# Reading a Binder Against a BRO Family Protein, One Replacement at a Time

The target was a BRO family protein from *Endozoicomonas*; the sequence shown may be only one domain of it. The binder was a minibinder of 64 residues. Every structure here, and every statement about stronger or weaker binding, comes from computation and not from an experiment.

Target sequence: MTVFVNVENPAYGTFRLAVMSLQTGEVYYEAKPIIKALGYPDAEKVFEQLCSSGIHLQVNDEYISVIPDSDVRRLVSHSSESDARHFSQWLLKDARRSALNQMRKLNRF
Starting binder sequence: KANMLIDLGHGVLIYVSRESEGILRVKVEIVNDDGRLVRVTVFSIPEEELARVVRRTEEEAREQ

Predicted complex (target, then binder):
Amino acid sequence: MTVFVNVENPAYGTFRLAVMSLQTGEVYYEAKPIIKALGYPDAEKVFEQLCSSGIHLQVNDEYISVIPDSDVRRLVSHSSESDARHFSQWLLKDARRSALNQMRKLNRF
Amino acid sequence: KANMLIDLGHGVLIYVSRESEGILRVKVEIVNDDGRLVRVTVFSIPEEELARVVRRTEEEAREQ
């Protein structure tokens, strides 16, 4: 069972997280919105160059690329955006926690 | 507005959105092996009922 959760940030917009395992709490992040939020001009090229652990998921009739924490950190380290670290802290802590909390609600019974 | 998609496998997808405070809109889609949509069910539930609906849907999908 994979759960996709949209998490909103007032400053940066909406990000889709994929909860890959209930037991491990393994989370992946839709790459394209993150790459754009970090100021990169070409999301496909940046994904190919910087997201070495990225995977492709089919979600109904749509294909998305998702990345683990390590690829998010790599994108942040190469970004020239002044708020990239604050964005990363929100994404990897607060957004992640929100997505895992939604999964936990599904398992309460 | 919170949006959630639950992929149960076996072509069963559950879309969840907030309809109003404390009320969720739930859409269950069943897709066959050819990618063809076989069934769509849409209903509204109290927020606290989501876990039960998901568990029941998962159990029904495994029994097919």
């Amino acid at each position: 069972m994979t759960v996709f959760v949209n998490v909103e940030n007032p400053a940066y917009g909406t990000f889709r997280l994929a909860v890959m395992s209930l037991q491990t709490g393994e989370v992946y992040y839709e790459a394209k919105p993150i790459i754009k939020a970090l100021g990169y001009p070409d999301a496909e090229k940046v994904f190919e160059q910087l997201c070495s652990s990225g995977i492709h998921l089919q979600v109904n009739d749509e294909y998305i690329s998702v990345i683990p924490d390590s690829d998010v950190r790599r994108l942040v380290s190469h970004s020239s955006e002044s708020d990239a670290r604050h964005f990363s802290q929100w994404l990897l802590k607060d957004a992640r926690r929100s997505a895992l909390n939604q999964m936990r609600k599904l398992n309460r019974f | 507005k919170a949006n959630m998609l639950i992929d149960l496998g076996h072509g069963v997808l559950i879309y969840v959105s907030r309809e109003s405070e404390g009320i969720l809109r739930v859409k269950v889609e069943i897709v066959n092996d050819d990618g063809r949509l076989v069934r769509v069910t849409v209903f509204s539930i109290p927020e606290e009922e989501l876990a039960r609906v998901v568990r029941r849907t998962e159990e029904e999908a495994r029994e097919q």

The starting design laid its first strand along the target's N-terminal strand. Backbone hydrogen bonds linked binder N3, L5 and D7 to target N6, F4 and T2. Between them, binder M4, I6 and L8 pointed toward a greasier patch: M4 met target V3 and Q102, I6 met M1, V3 and L106, and L8 met M1. The binder's helix added L50, A51 and R55, which lay near target L106 and F109. On the second strand, binder L13 rested on target N60.

## Strand 1, the side facing R16

The first design carried two replacements, L to E at position 5 and D to Y at position 7. Besides its backbone bond, binder L5 had leaned on target F4 and V59, while D7 had offered only its backbone bond to T2. Relative to the starting design, the pair was predicted to make the interaction with the target stronger, and it became the best design so far. Both backbone bonds survived. E5 added a hydrogen bond to target N6 and a salt bridge with R16; Y7 covered F4 and V59 and hydrogen-bonded to R16. A likely reason is that an acid suits the positive charge of R16 better than leucine does.

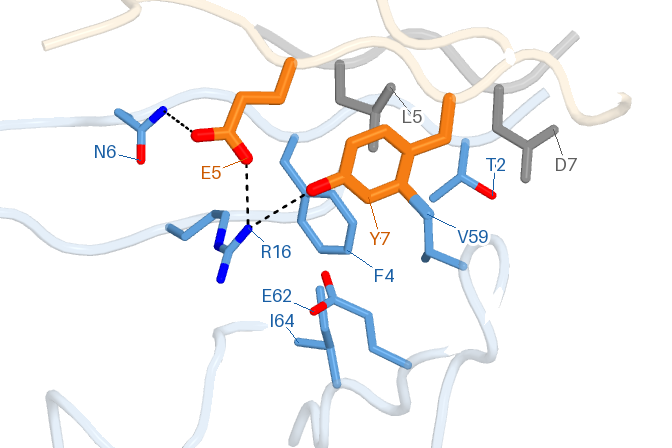
Close-up of L5E and D7Y, with the old side chains in gray, the new ones in orange and target residues including T2, F4, N6, R16 and V59 in blue. Each close-up shows one of several predicted models, with close polar atoms joined by dashes; the text counts only contacts that most of the models share.

## Strand 2, the 35 loop and the helix

The next design changed R to W at position 18 and G to Y at position 35. Binder R18 had sat close to target K105, positive beside positive, and G35 had only grazed D61. The way I see it, this pair was a predicted gain for binding, and both replacements were carried forward. W18 made slight contact with K105, while Y35 settled against target N60 and D61. Removing a like-charge clash and adding an aromatic surface may both have helped; the two were not separated.

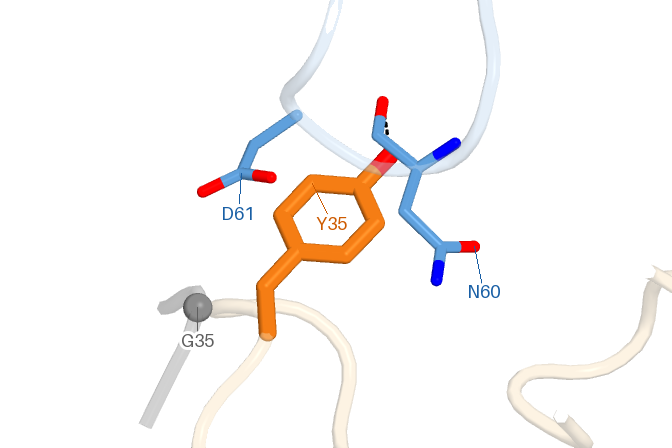
Close-up of G35Y beside target residues N60 and D61.

Then came Y to F at position 35 with E to R at position 47. Y35 had covered N60 and D61, and binder E47 had lightly touched K105. Compared with the best design so far, this pair was predicted to reduce affinity for the target greatly, and it was dropped. The model gave no trustworthy placement, so no new contacts can be read. Arginine at 47 would put positive charge near K105, a plausible part of the trouble.

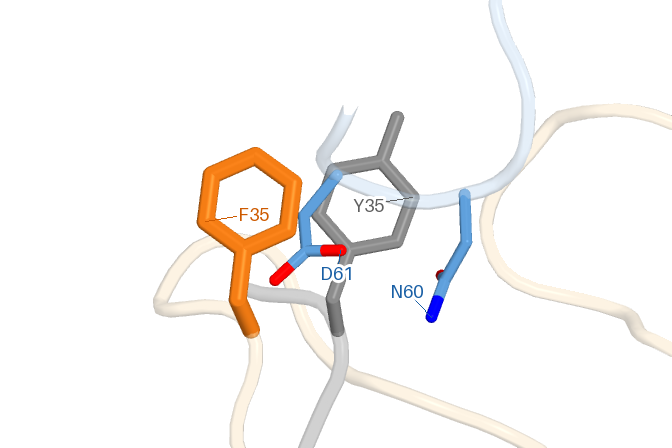
Close-up of Y35F beside target residues N60 and D61.

Another design paired L to F at position 13 with R to N at position 55. Binder L13 rested on target N60; R55 by now had no lasting contact. Predicted affinity for the target after the two replacements: reduced, so the best design stayed as it was. F13 still met N60, and N55 only brushed R108. These contacts do not explain the drop.

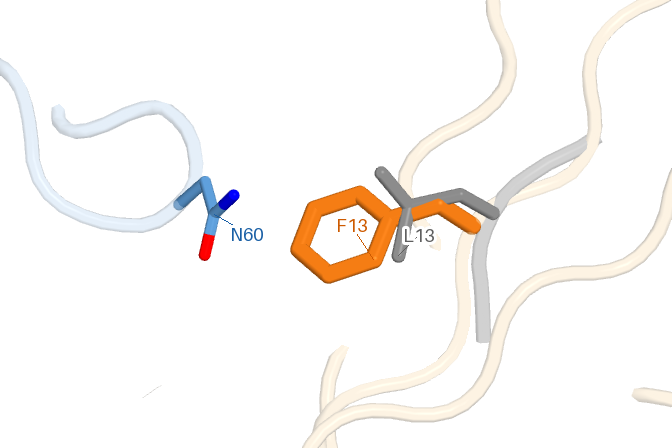
Close-up of L13F beside target residue N60.

The following design took L to M at position 8 and Y to R at position 35. Binder L8 had rested on target M1, and Y35 on N60 and D61. The double change was predicted to hurt binding, and neither part was kept. M8 and R35 reached the same target residues, but only lightly. Lost contact at both sites probably contributed.

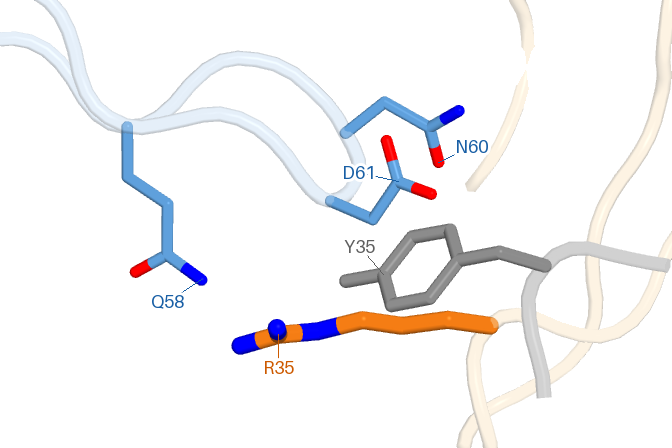
Close-up of Y35R with target residues Q58, N60 and D61.

## Strand 1, the side facing M1 and L106

Position 8 was revisited with L to Y, alongside E to D at position 47. L8 again started against target M1, and E47 close to K105. Owing to this pair, the complex was predicted to weaken severely, and the best design so far was unchanged. The binder's position could not be modelled reliably. Tyrosine is larger and more polar than leucine, which may not suit the spot by M1, but the shorter acid at 47 could also have mattered.

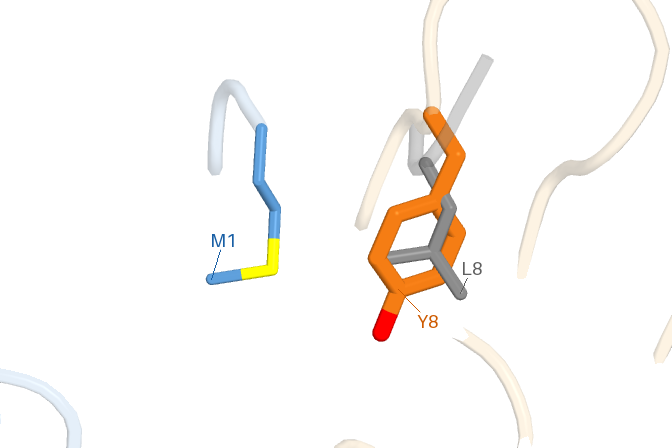
Close-up of L8Y beside target residue M1.

Next were I to M at position 6 and Y to S at position 35. Binder I6 had touched target M1, V3 and L106; Y35 had touched N60 and D61. Relative to the best design so far, the pair was predicted to make the interaction with the target much weaker, and it was set aside. M6 kept only V3 and S35 kept only D61, although binder M4 gained M103. The likely cost was lost contact area, at one site or both.

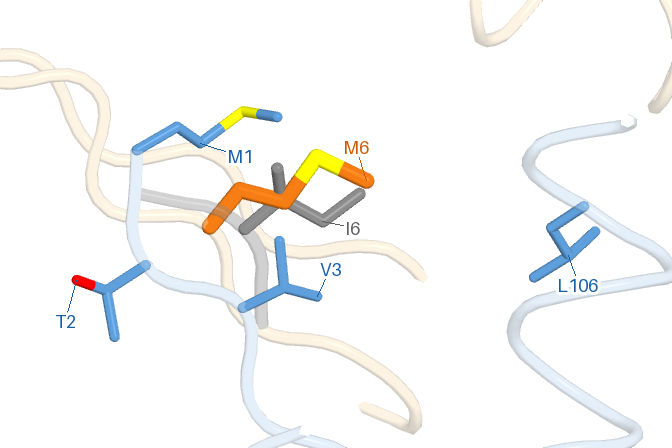
Close-up of I6M with target residues M1, T2, V3 and L106.

One design put H for M at position 4 and Y for A at position 51. Binder M4 had lain among target V3, V5, Q102 and L106, and A51 had touched L106. The way I see it, the pair was a large predicted loss for binding, and the earlier design stood. No dependable arrangement emerged. Histidine is more polar than methionine, and tyrosine far bulkier than alanine; either might have been poorly tolerated.

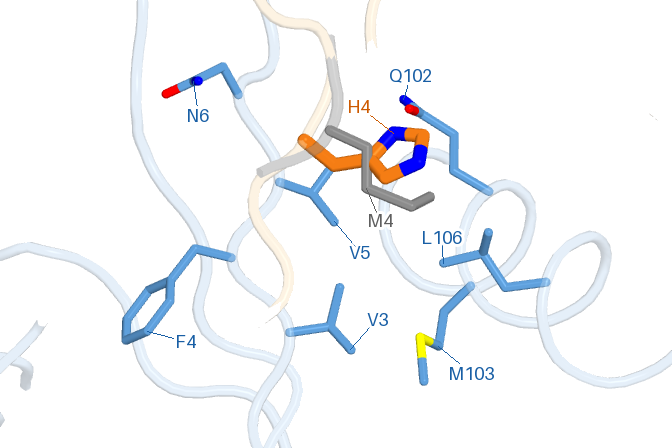
Close-up of M4H with target residues including V3, V5, Q102, M103 and L106.

The next design replaced E with R at position 5 and Y with F at position 7. Binder E5 held its backbone bond to target F4, its hydrogen bond to N6 and its salt bridge with R16. Y7 kept its backbone bond to T2 and lay on F4 and V59. Compared with the best design so far, this pair was predicted to reduce affinity for the target sharply, and it was not adopted. Its pose was too uncertain to interpret. Reversing the charge opposite R16 is the simplest suspect.

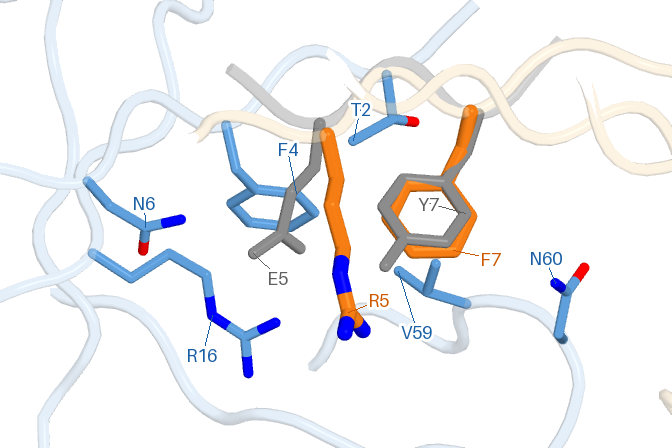
Close-up of E5R and Y7F, laid onto the earlier design's pose, with target residues including T2, F4, N6, R16 and V59.

Position 5 was tested again, now E to K, with M to L at position 4. The old residues were E5, bonded to target F4, N6 and R16, and M4, among V3, V5, Q102 and L106. Predicted affinity for the target after this pair: much reduced, leaving the best design in place. Again the modelled complex was too unsure to yield contacts. Lysine, like arginine, would set positive against R16; leucine's share is unknown.

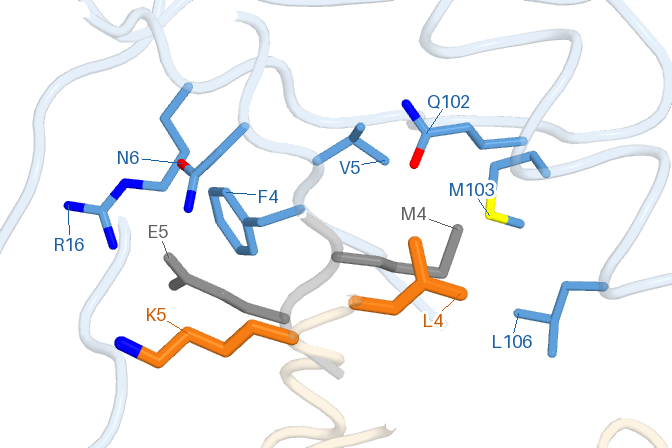
Close-up of E5K and M4L with target residues including F4, N6, R16, Q102 and L106.

## The helix and the N-terminal end

A design then combined G to D at position 9 with A to G at position 51. Binder G9 had no lasting contact with the target, and A51 rested on L106. The pair was predicted to help binding, and it became the new best design so far. D9 still touched nothing steadily, whereas G51 formed a backbone hydrogen bond with target K105. Binder A2 now bonded to Q102 through its backbone and E47 lay against K105, while L13 let go of N60. Glycine's lack of a side chain may have allowed a closer approach, though D9's part was not isolated.

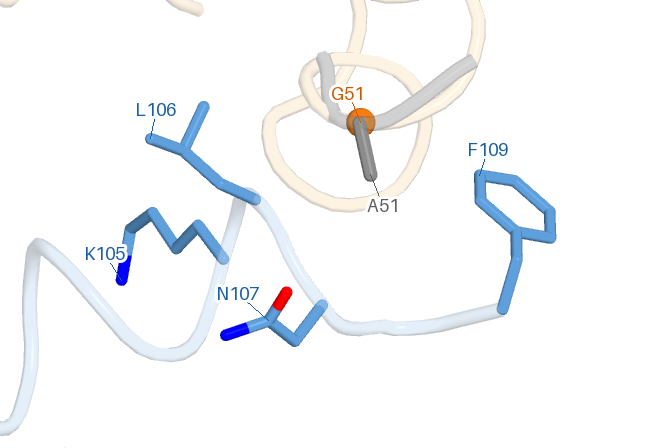
Close-up of A51G with target residues K105, L106, N107 and F109.

Next came K to S at position 1 and A to V at position 2. Binder K1 had no steady contact; A2 bonded to target Q102 through its backbone and lay against it. Owing to this pair, the complex was predicted to weaken, so both were left out. V2's backbone bonded to N6 instead. Binder M4 exchanged Q102 for V3, I6 gained F109 and W18 gained L106, but Y7 lost N60 and E47 lost K105. This reshuffling gives no clear single cause.

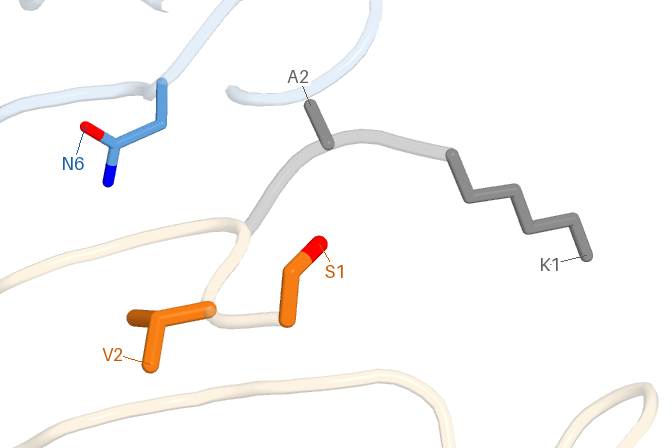
Close-up of K1S and A2V near target residue N6, with the old binder laid onto the new pose.

A further design changed L to I at position 13 and E to N at position 47. Binder L13 now only skimmed target N60, while E47 held a salt bridge with K105. Relative to the best design so far, the pair was predicted to make the interaction with the target weaker, and it was discarded. I13 touched N60 as lightly as before, and N47 kept only faint contact with K105. A2 also moved its backbone bond from Q102 to N6. Losing the acid's charge probably mattered.

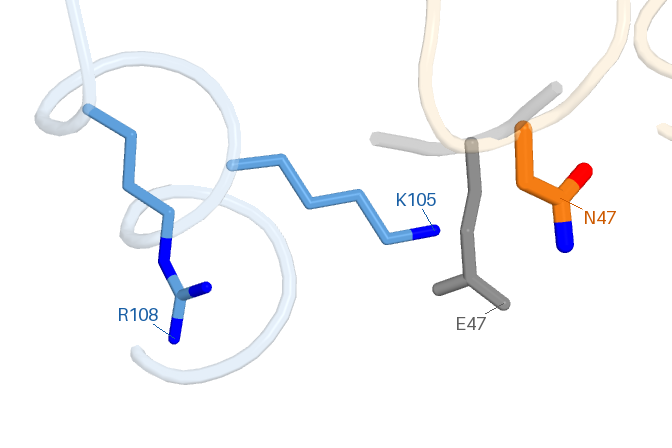
Close-up of E47N with target residues K105 and R108.

The next replacements were Y to S at position 35 and E to D at position 48. Binder Y35 now hydrogen-bonded to the backbone of target N60 and covered N60 and D61; E48 had just brushed R108. The way I see it, this was a predicted loss for binding, and the best design remained. S35 hydrogen-bonded to N60 and touched D61, D48 reached nothing steadily, and A2 again switched from Q102 to N6. Serine's smaller surface may be part of the reason.

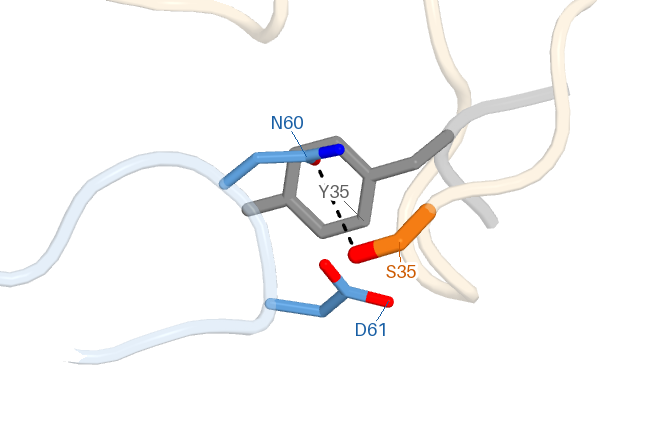
Close-up of Y35S beside target residues N60 and D61.

Another design set G at position 35 in place of Y, with K to S at position 1. Y35 had the same bond and contacts on target N60 and D61, and K1 had none that lasted. Compared with the best design so far, the pair was predicted to reduce affinity for the target, and it went no further. Neither new residue held the target, and binder A2 lost its bond to Q102. Glycine has no side chain to replace what tyrosine supplied.

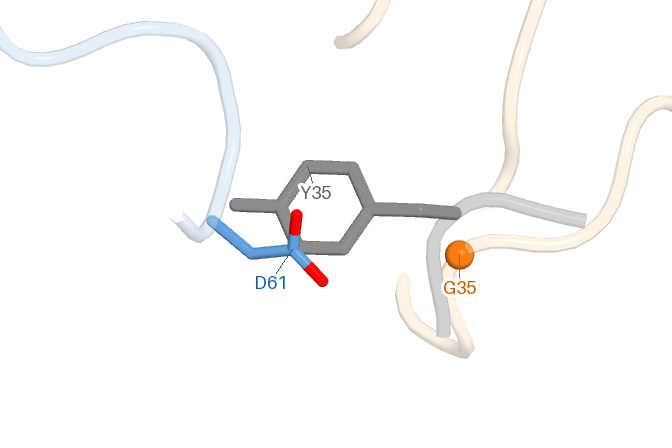
Close-up of Y35G near target residue D61, with the old binder laid onto the new pose.

The next design joined A to V at position 2 with D to R at position 34. Binder A2 had its backbone bond and contact with target Q102; D34 touched nothing steadily. Predicted affinity for the target after the pair: reduced, so neither was carried forward. V2 bonded to N6 through its backbone, R34 stayed free of the target, and both W18 and E47 lost K105. The lost K105 contacts may have contributed, but cannot be tied to one replacement.

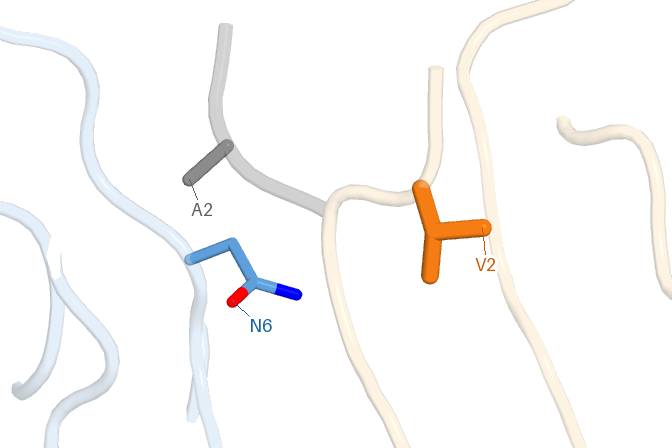
Close-up of A2V near target residue N6, with the old binder laid onto the new pose.

## The whole interface

That completed the series. The best overall was the design carrying L5E, D7Y, R18W, G35Y, G9D and A51G, predicted to bind far better than the start, with a confidently modelled interface.

Final binder sequence: KANMEIYLDHGVLIYVSWESEGILRVKVEIVNDDYRLVRVTVFSIPEEELGRVVRRTEEEAREQ

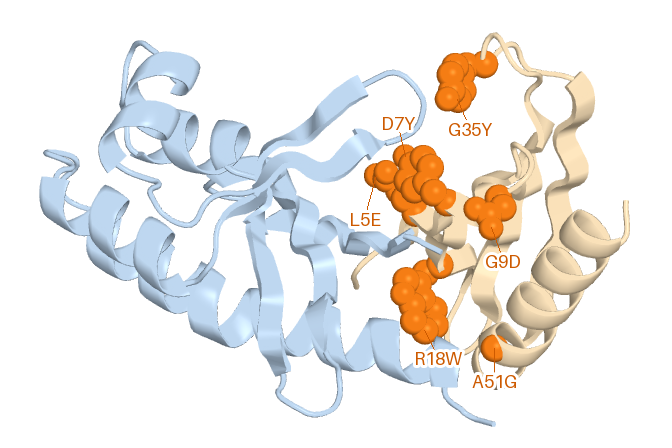
The whole final complex, with the target in pale blue, the binder in pale orange and the side chains that differ from the start as orange spheres.

## What this target wants from a binder

The predictions favor a first strand whose backbone bonds to target T2, F4 and N6. Position 5 should be acidic to face R16: both positive replacements fell far, though each had a partner. Tyrosine at 7 fits alongside F4 and V59. Positions 4, 6 and 8 favor the original hydrophobic residues near M1, V3 and L106, but no change there was tested alone.

At position 35, tyrosine suits N60 and D61; phenylalanine, arginine, serine and glycine all accompanied losses. Near K105, the predictions favor glutamate at 47 and tryptophan, not arginine, at 18. Position 51 should stay small, with glycine favored over alanine and tyrosine best avoided. Above all, avoid positive charge facing R16 or K105, and avoid giving up contact at 35. Because every design paired its replacements, these remain working rules until single changes are tested.